The target is the transcriptional regulator SlyA from Betaproteobacteria.

Target sequence: MTQMPAPKTRKAAAASTPKPAVPAKLDFDLLPGLIGYQLRLTQLAIFGDFGHSLLDQAISPGRFGVLVLIGANPGMTQSRLALATQLDRSTMVAVIDQLEARHLVERRSAPNDRRSNALWLTEDGKKLLRAMKRRVRAHETHIAAALGDDDTARLIDMLARIRKHLQPKQAGQD

Starting minibinder sequence: MELPNDADLIDLFRFVYSYVKGDREKAAKYLDKFAENFGRKSPEARRMAERLKRAFEENDAVEVAEVVSLLLP

This is the structural model for those sequences.
């Protein structure tokens, strides 16, 4: 038997029209049963927590992912990185330009292709990435606390299975 | 090429955090600040900022999530 405390009456919003101020409960119909609906709302909550955890660094989840990939794959080209992240080329150029302007990433000429720059973390980039990884692990532990270790691993696997199912098949693989 | 800069990202994250926590006053404050600064950068940025404001005003959390995801590559 669970008792929920009654919500405090909200102060009437003086900026709204002079309609009745009693909030009606919304009927969300089929939406809560949809995987996509739950994923969108969960993503928004995780973005908020991620941003709060790393606010002083002004690094988005996408830019964190880019730093991780460069750190794990020194010398990786911008073209390969765009493919790995499924970002278009102009967006990736803008992201790398911003990271370079912050002295986190540097472009070096590739030995076998002077027109294609290889990407490396600077020493400042490595230092930032180490600090961010600790805070991202803490954030992951915080959001996973609702589930426990086994259910977290199960969820990640189930999400991966959905993505694989929805990817285009190669000819002759059935 | 018109990505949010560092200051825009801070305001956007503060908006999202406040919105998710149900603090609509703080959410509106940070959204207004984000929309003013980011929306000035181009007609496309202005349209995205106005789309986010409309989603917030309508309490459409799914649309909020969609627009935020487009702003955070």
């Amino acid at each position: 038997m669970t008792q929920m405390p009654a919500p405090k009456t909200r102060k009437a919003a003086a900026a709204s029209t002079p309609k009745p101020a009693v909030p009606a409960k919304l009927d969300f119909d089929l939406l809560p049963g949809l995987i996509g609906y739950q994923l969108r709302l969960t993503q928004l909550a995780i973005f908020g927590d991620f941003g709060h955890s790393l606010l002083d660094q002004a690094i988005s989840p996408g830019r964190f992912g880019v730093l991780v990939l460069i750190g794990a794959n020194p010398g990786m080209t911008q073209s390969r990185l765009a493919l790995a992240t499924q970002l278009d080329r102009s967006t990736m150029v803008a992201v790398i330009d911003q990271l370079e302007a912050r002295h986190l990433v540097e472009r070096r000429s590739a030995p076998n292709d002077r027109r294609s720059n290889a990407l490396w973390l600077t020493e400042d980039g490595k230092k930032l990435l180490r600090a961010m990884k600790r805070r991202v692990r803490a954030h992951e532990t915080h959001i996973a606390a609702a589930l426990g270790d086994d259910d977290t691993a199960r969820l990640i696997d189930m999400l991966a299975r959905i993505r694989k199912h929805l990817q285009p098949k190669q000819a002759g693989q059935d | 090429m018109e990505l949010p800069n560092d200051a825009d990202l801070i305001d956007l994250f503060r908006f999202v955090y406040s919105y998710v926590k149900g603090d609509r006053e703080k959410a509106a404050k940070y959204l207004d600040k984000f929309a003013e600064n980011f929306g000035r950068k181009s007609p496309e940025a202005r349209r995205m900022a106005e789309r986010l404001k409309r989603a917030f005003e309508e309490n459409d959390a799914v649309e909020v999530a969609e627009v935020v995801s487009l702003l955070l590559p």

All structures and binding effects described here are computed predictions, not laboratory measurements.

Problem: What happens when the binder takes A to W at position 65, in helix 4, and P to H at position 73, its last residue?

Solution: Predicted binding is far weaker, so the starting design remains the parent sequence. A65 sits against the target's R40 and L44, whereas tryptophan leaves R40, reaches F47 and hydrogen bonds to Q43. H73 keeps proline's contacts and adds a backbone hydrogen bond to target R63. Binder V16 loses target L44, perhaps because the tryptophan crowds it, but neither mutation is tested alone.

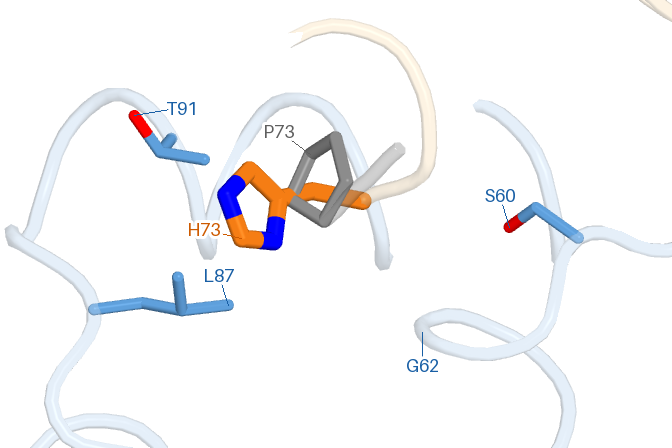
P to H at position 73, with the old side chain gray, the new one orange, and target S60, G62, L87 and T91 blue. Dashes in these pictures mark polar contacts in a single prediction; a bond that most other predictions lack is treated as absent in the text.

Problem: How does the binder fare with Y to S at position 17, in helix 1, and L to N at position 72, in its tail?

Solution: This variant underperforms in silico and is dropped. Y17 lies against target G48 and H52, while the short serine reaches only G48. N72 merely grazes target residues 60 to 63, where leucine rests on F47 and S60. Either loss of packing could be responsible.

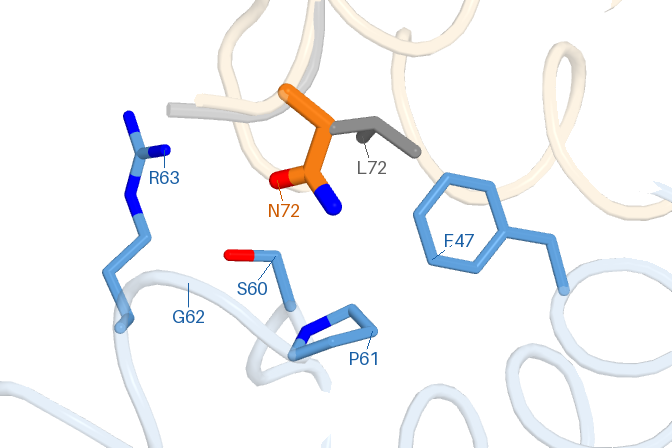
L to N at position 72, beside target F47, S60, P61, G62 and R63.

Problem: What does P to T at position 73 do by itself?

Solution: It is predicted to be neutral, and the parent sequence stays. Threonine keeps the backbone hydrogen bond to target S60 and the contact with L87, gaining a backbone bond to R63 but losing T91. The proline ring appears dispensable.

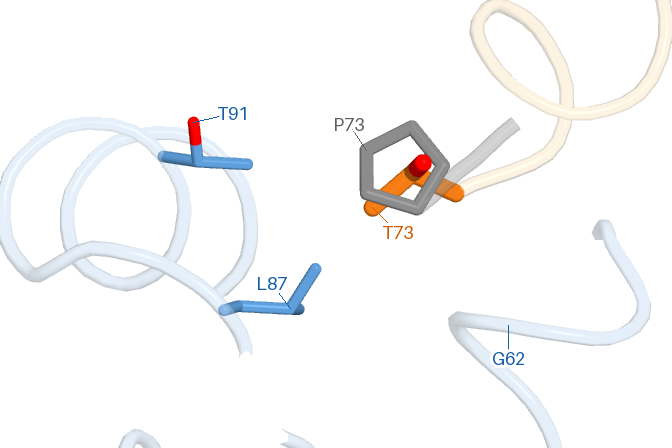
P to T at position 73, near target G62, L87 and T91.

Problem: Does L to V at position 70, in the binder's helix 4, make a difference?

Solution: Predicted binding is about the same, so leucine stays. Neither side chain makes steady contact with the target, which probably explains why a smaller hydrophobic residue is tolerated.

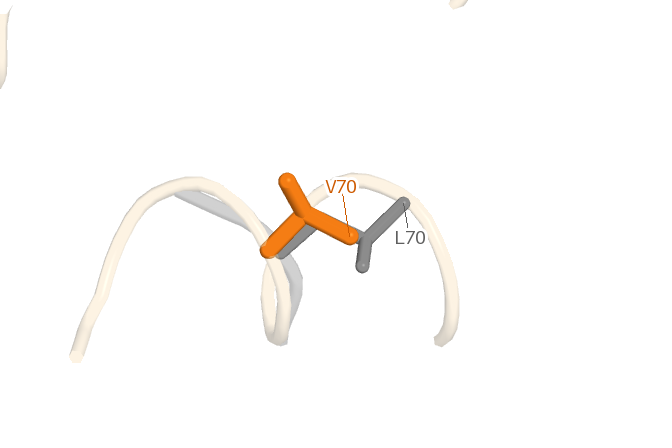
L to V at position 70, with no target residue close enough to draw.

Problem: What follows from P to Q at position 4, in the binder's opening loop, and F to Y at position 13, in helix 1?

Solution: The variant is far inferior by the score and is discarded. Position 4 only brushes the target before and after. F13 nestles against target G51, S60 and P61, while tyrosine meets F47, G51 and L55 and hydrogen bonds to the backbone of I59. Meanwhile, binder L3 loses target A94 and V95, and binder D6 loses its salt bridge to target R102. Accommodating the hydroxyl may unsettle this region, though glutamine could contribute.

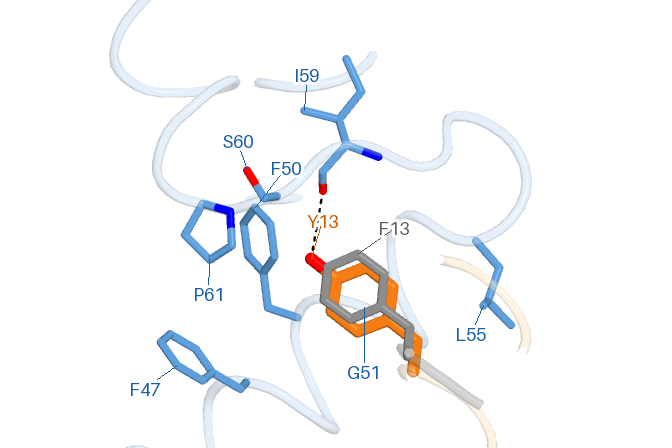
F to Y at position 13, among target F47, G51, L55, I59, S60 and P61.

Problem: What about A to T at position 65 with L to Y at position 72?

Solution: The pair is predicted to be deleterious and is not kept. T65 retains alanine's contacts, adds target Q43 and hydrogen bonds to the backbone of R40. Y72 stays on target F47 and S60, adds P61 and hydrogen bonds to Q43. These gains do not explain the decline.

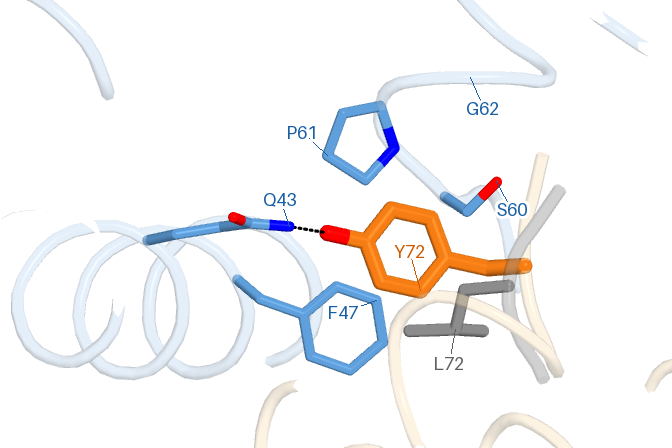
L to Y at position 72, with target Q43, F47, S60, P61 and G62.

Problem: How does the binder respond to L to N at position 72 together with P to V at position 73?

Solution: Predicted binding is stronger, and this variant becomes the parent sequence. N72 keeps target F47, trades S60 for P61 and hydrogen bonds to the backbone of G62. V73 keeps target T91, leaves L87 and moves its backbone hydrogen bond from S60 to R63. An amide plausibly suits this spot, where a target helix begins and backbone groups are available as partners. Asparagine sits only loosely in the earlier variant with binder S17 and P73, so context seems to matter.

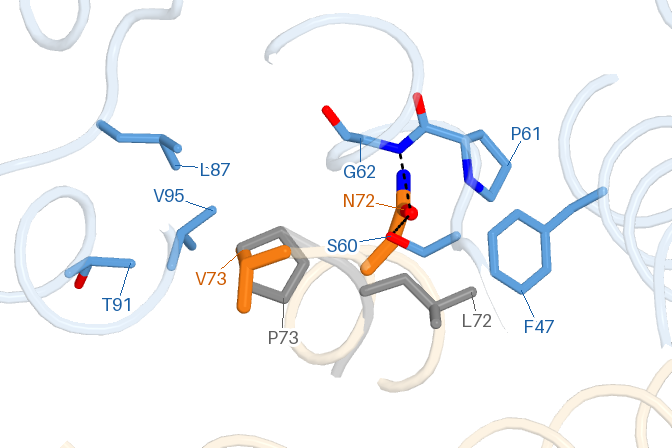
L to N at position 72 and P to V at position 73, with target F47, S60, P61, G62 and T91.

Problem: What is the effect of E to W at position 66 and V to W at position 68, both in helix 4?

Solution: The variant underperforms badly in silico and is set aside. W66 still touches target R40 but cannot form glutamate's salt bridge. V68 spans target L44 and F47, whereas W68 contacts only F47. Lost charge pairing and excess bulk are both plausible causes.

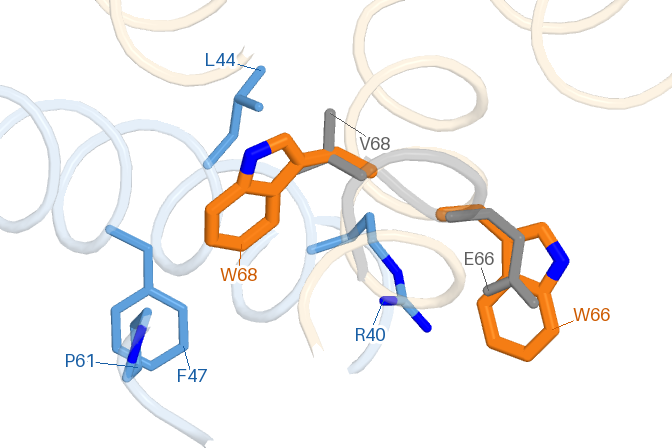
E to W at position 66 and V to W at position 68, with target R40, L44, F47 and P61.

Problem: What comes of V to Y at position 16, in helix 1, and D to Q at position 60, in a binder loop?

Solution: Predicted binding is much weaker, and neither mutation is kept. Binder position 60 has no steady target contact either way. V16 fits against target L44, F47 and G48; tyrosine replaces the L44 packing with a hydrogen bond to that residue's backbone, and the binder shifts. This suggests too little room for a large ring.

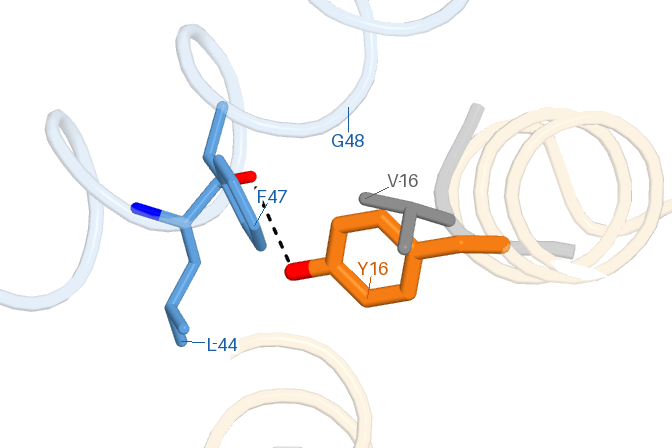
V to Y at position 16, against target L44, F47 and G48.

Problem: How do F to R at position 13 and Y to V at position 19, both in helix 1, play out?

Solution: They are predicted to be strongly deleterious and are rejected. The variant cannot be placed reliably on the target, so its contacts are unknown. In the parent sequence, F13 touches target F47, G51, L55, I59 and S60, and Y19 touches target L44. Burying a charge in the largely nonpolar site around binder F13 would probably be costly.

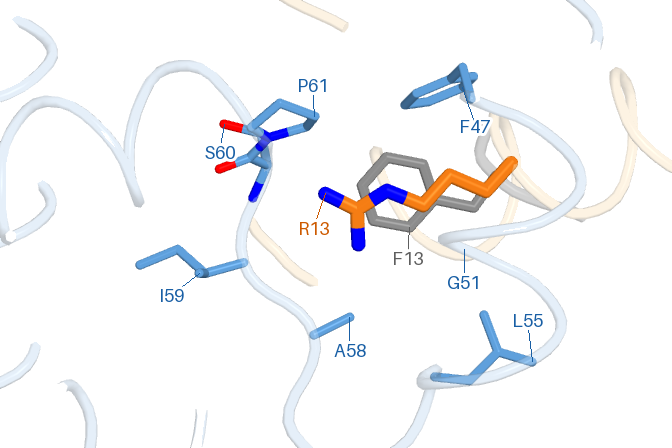
F to R at position 13, with target F47, G51, L55, I59 and S60.

Problem: Where do E to D at position 66 and N to L at position 72 leave the design?

Solution: It is roughly level by the score, so the parent sequence stands. Aspartate preserves the salt bridge to target R40. Leucine keeps target F47 and P61, adds S60, and uses its own backbone to hydrogen bond with S60 and G62. A tie could mean that both mutations are harmless or that their effects cancel.

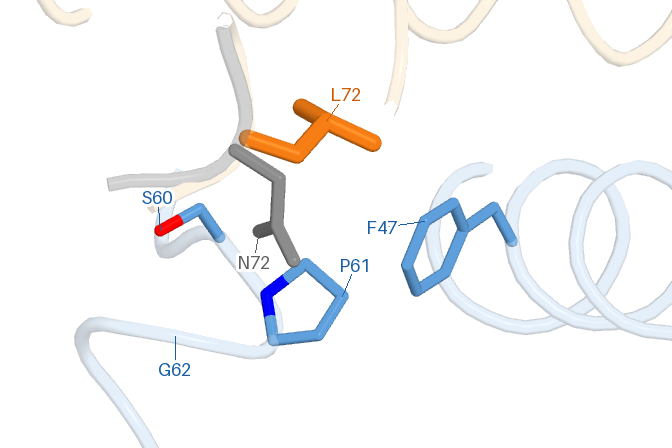
N to L at position 72, beside target F47, S60, P61 and G62.

Problem: What happens with P to D at position 4 and V to E at position 73, at opposite ends of the binder chain?

Solution: Predicted binding is far weaker, and the variant is dropped. Both positions lose their backbone hydrogen bonds to target R63. D4 only skims target Q98, and E73 hardly reaches target T91. Although R63 is positively charged, neither acid pairs with it, and glutamate may be a poor match for the partly nonpolar surface under the tail.

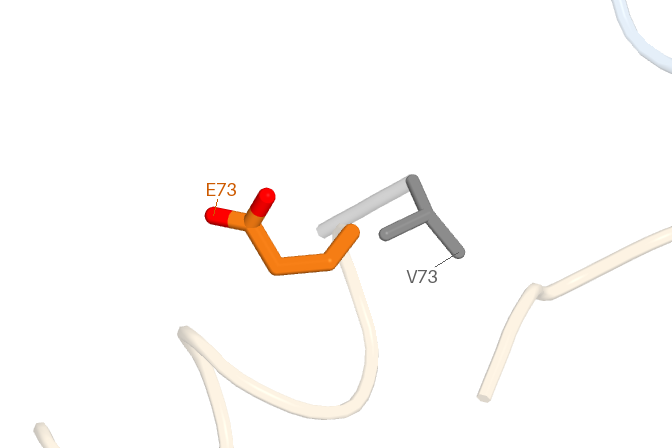
V to E at position 73, with the old binder laid onto the new pose and no target residue close enough to draw.

Problem: What does P to I at position 4 do alone?

Solution: The mutation is predicted to be neutral and is not adopted. Isoleucine keeps the backbone hydrogen bond to target R63 and adds another to Q98. Because these contacts use the main chain, they may not depend on proline's shape.

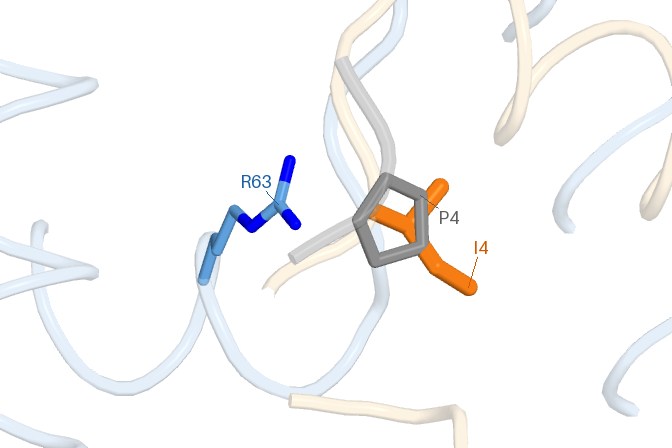
P to I at position 4, next to target R63.

Problem: How about E to N at position 58, in the binder's helix 3, with V to L at position 73?

Solution: The variant roughly matches the parent sequence in silico and does not replace it. Binder position 58 goes from no steady contact to grazing target P7. L73 retains valine's contacts with target R63 and T91 and adds L87, suggesting that either hydrophobic side chain fits.

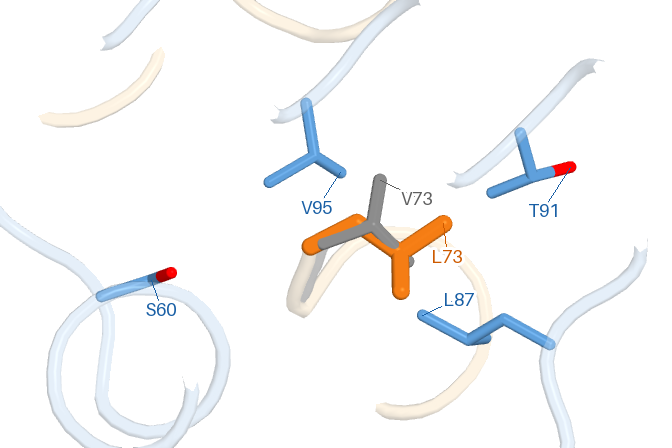
V to L at position 73, near target S60, L87, T91 and V95.

Problem: What is the result of N to L at position 72 with no accompanying mutation?

Solution: It is inferior by the score, so asparagine stays. Leucine again contacts target F47, S60, P61 and G62, but binder F13, V16 and V68 all lose touch with target F47. Asparagine may therefore help seat the wider interface in this background. The earlier tie also hints that D66 offsets the cost of leucine.

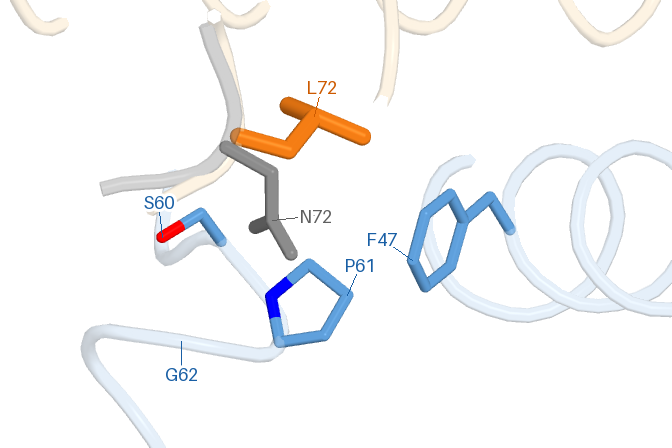
N to L at position 72, shown with target F47, S60, P61 and G62.

Problem: What follows from F to S at position 13 and Y to N at position 19?

Solution: This pair underperforms severely in silico and is discarded. Serine retains only target F47, giving up G51, L55, I59 and S60, while N19 loses tyrosine's contact with target L44. Small polar residues probably leave exposed the hydrophobic surface that the rings cover.

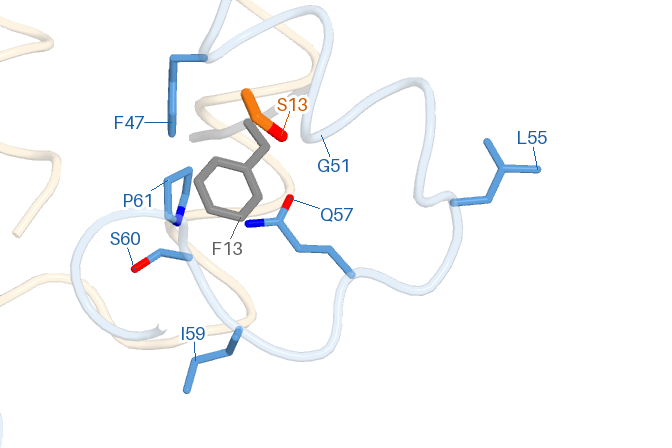
F to S at position 13, among target F47, G51, L55, I59 and S60.

Problem: Does R to F at position 24, in the binder's helix 2, change anything?

Solution: It is predicted to be beneficial and joins the parent sequence. Arginine has no steady target contact, but phenylalanine rests against P20, in a loop near the target's N terminus. Aromatic rings often stack well against proline, a likely reason for the gain.

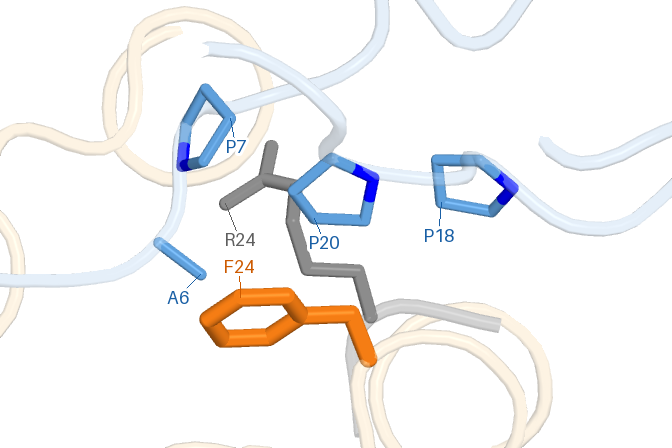
R to F at position 24, with target A6, P7, P18 and P20.

Problem: What do E to D at position 66 and S to A at position 69 do together in helix 4?

Solution: The variant outperforms the parent sequence in silico, and both mutations are kept. D66 holds the salt bridge to target R40 without glutamate's additional packing, and A69, like serine, only brushes target Q43. The contacts do not explain the gain. The variants carrying N to L at position 72 hint that aspartate helps, but its share here is not isolated.

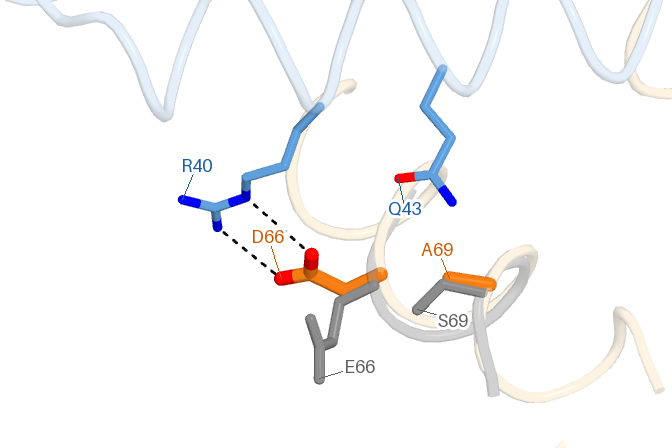
E to D at position 66 and S to A at position 69, beside target R40 and Q43.

This last variant is the best overall: MELPNDADLIDLFRFVYSYVKGDFEKAAKYLDKFAENFGRKSPEARRMAERLKRAFEENDAVEVADVVALLNV

It carries R to F at position 24, E to D at position 66, S to A at position 69, L to N at position 72 and P to V at position 73. Its predicted binding is far stronger than the starting design's, and its interface is modelled with confidence.

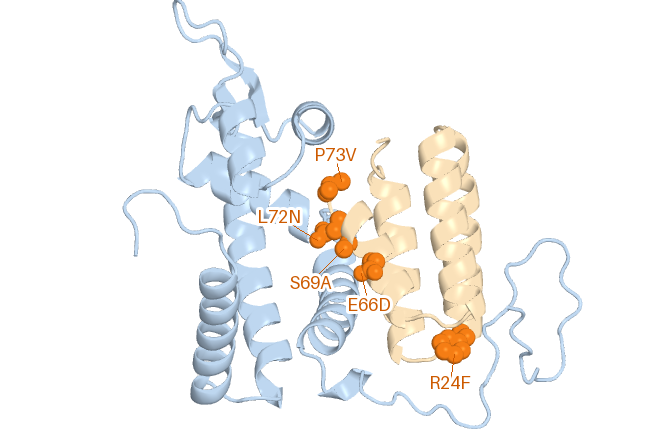
The whole final complex, with the target pale blue, the binder pale orange and the side chains that differ from the start as orange spheres.

Against SlyA, the predictions favor a close, largely hydrophobic fit along the target helix bearing L44, F47, G48, G51 and L55. The binder supplies phenylalanine at position 13, tyrosines at 17 and 19, and compact side chains at 16, 65 and 68. Variants that enlarge those compact residues, make position 13 polar or charged, or shrink the tyrosines all fare worse, although each carries a second mutation that may share the blame.

Around that core, the predictions favor an acid at binder position 66 for target R40, best as aspartate alongside alanine at 69. They also favor phenylalanine at binder position 24 against target P20, part of a loop that binder D32, K53, F56, E57 and N59 also contact in the final model. The tail does best with asparagine at 72, bonded to the backbone of target G62, followed by valine or leucine against target T91. Binder positions 4 and 73 both reach target R63 through their backbones and tolerate some uncharged replacements, but the predictions argue against making both acidic.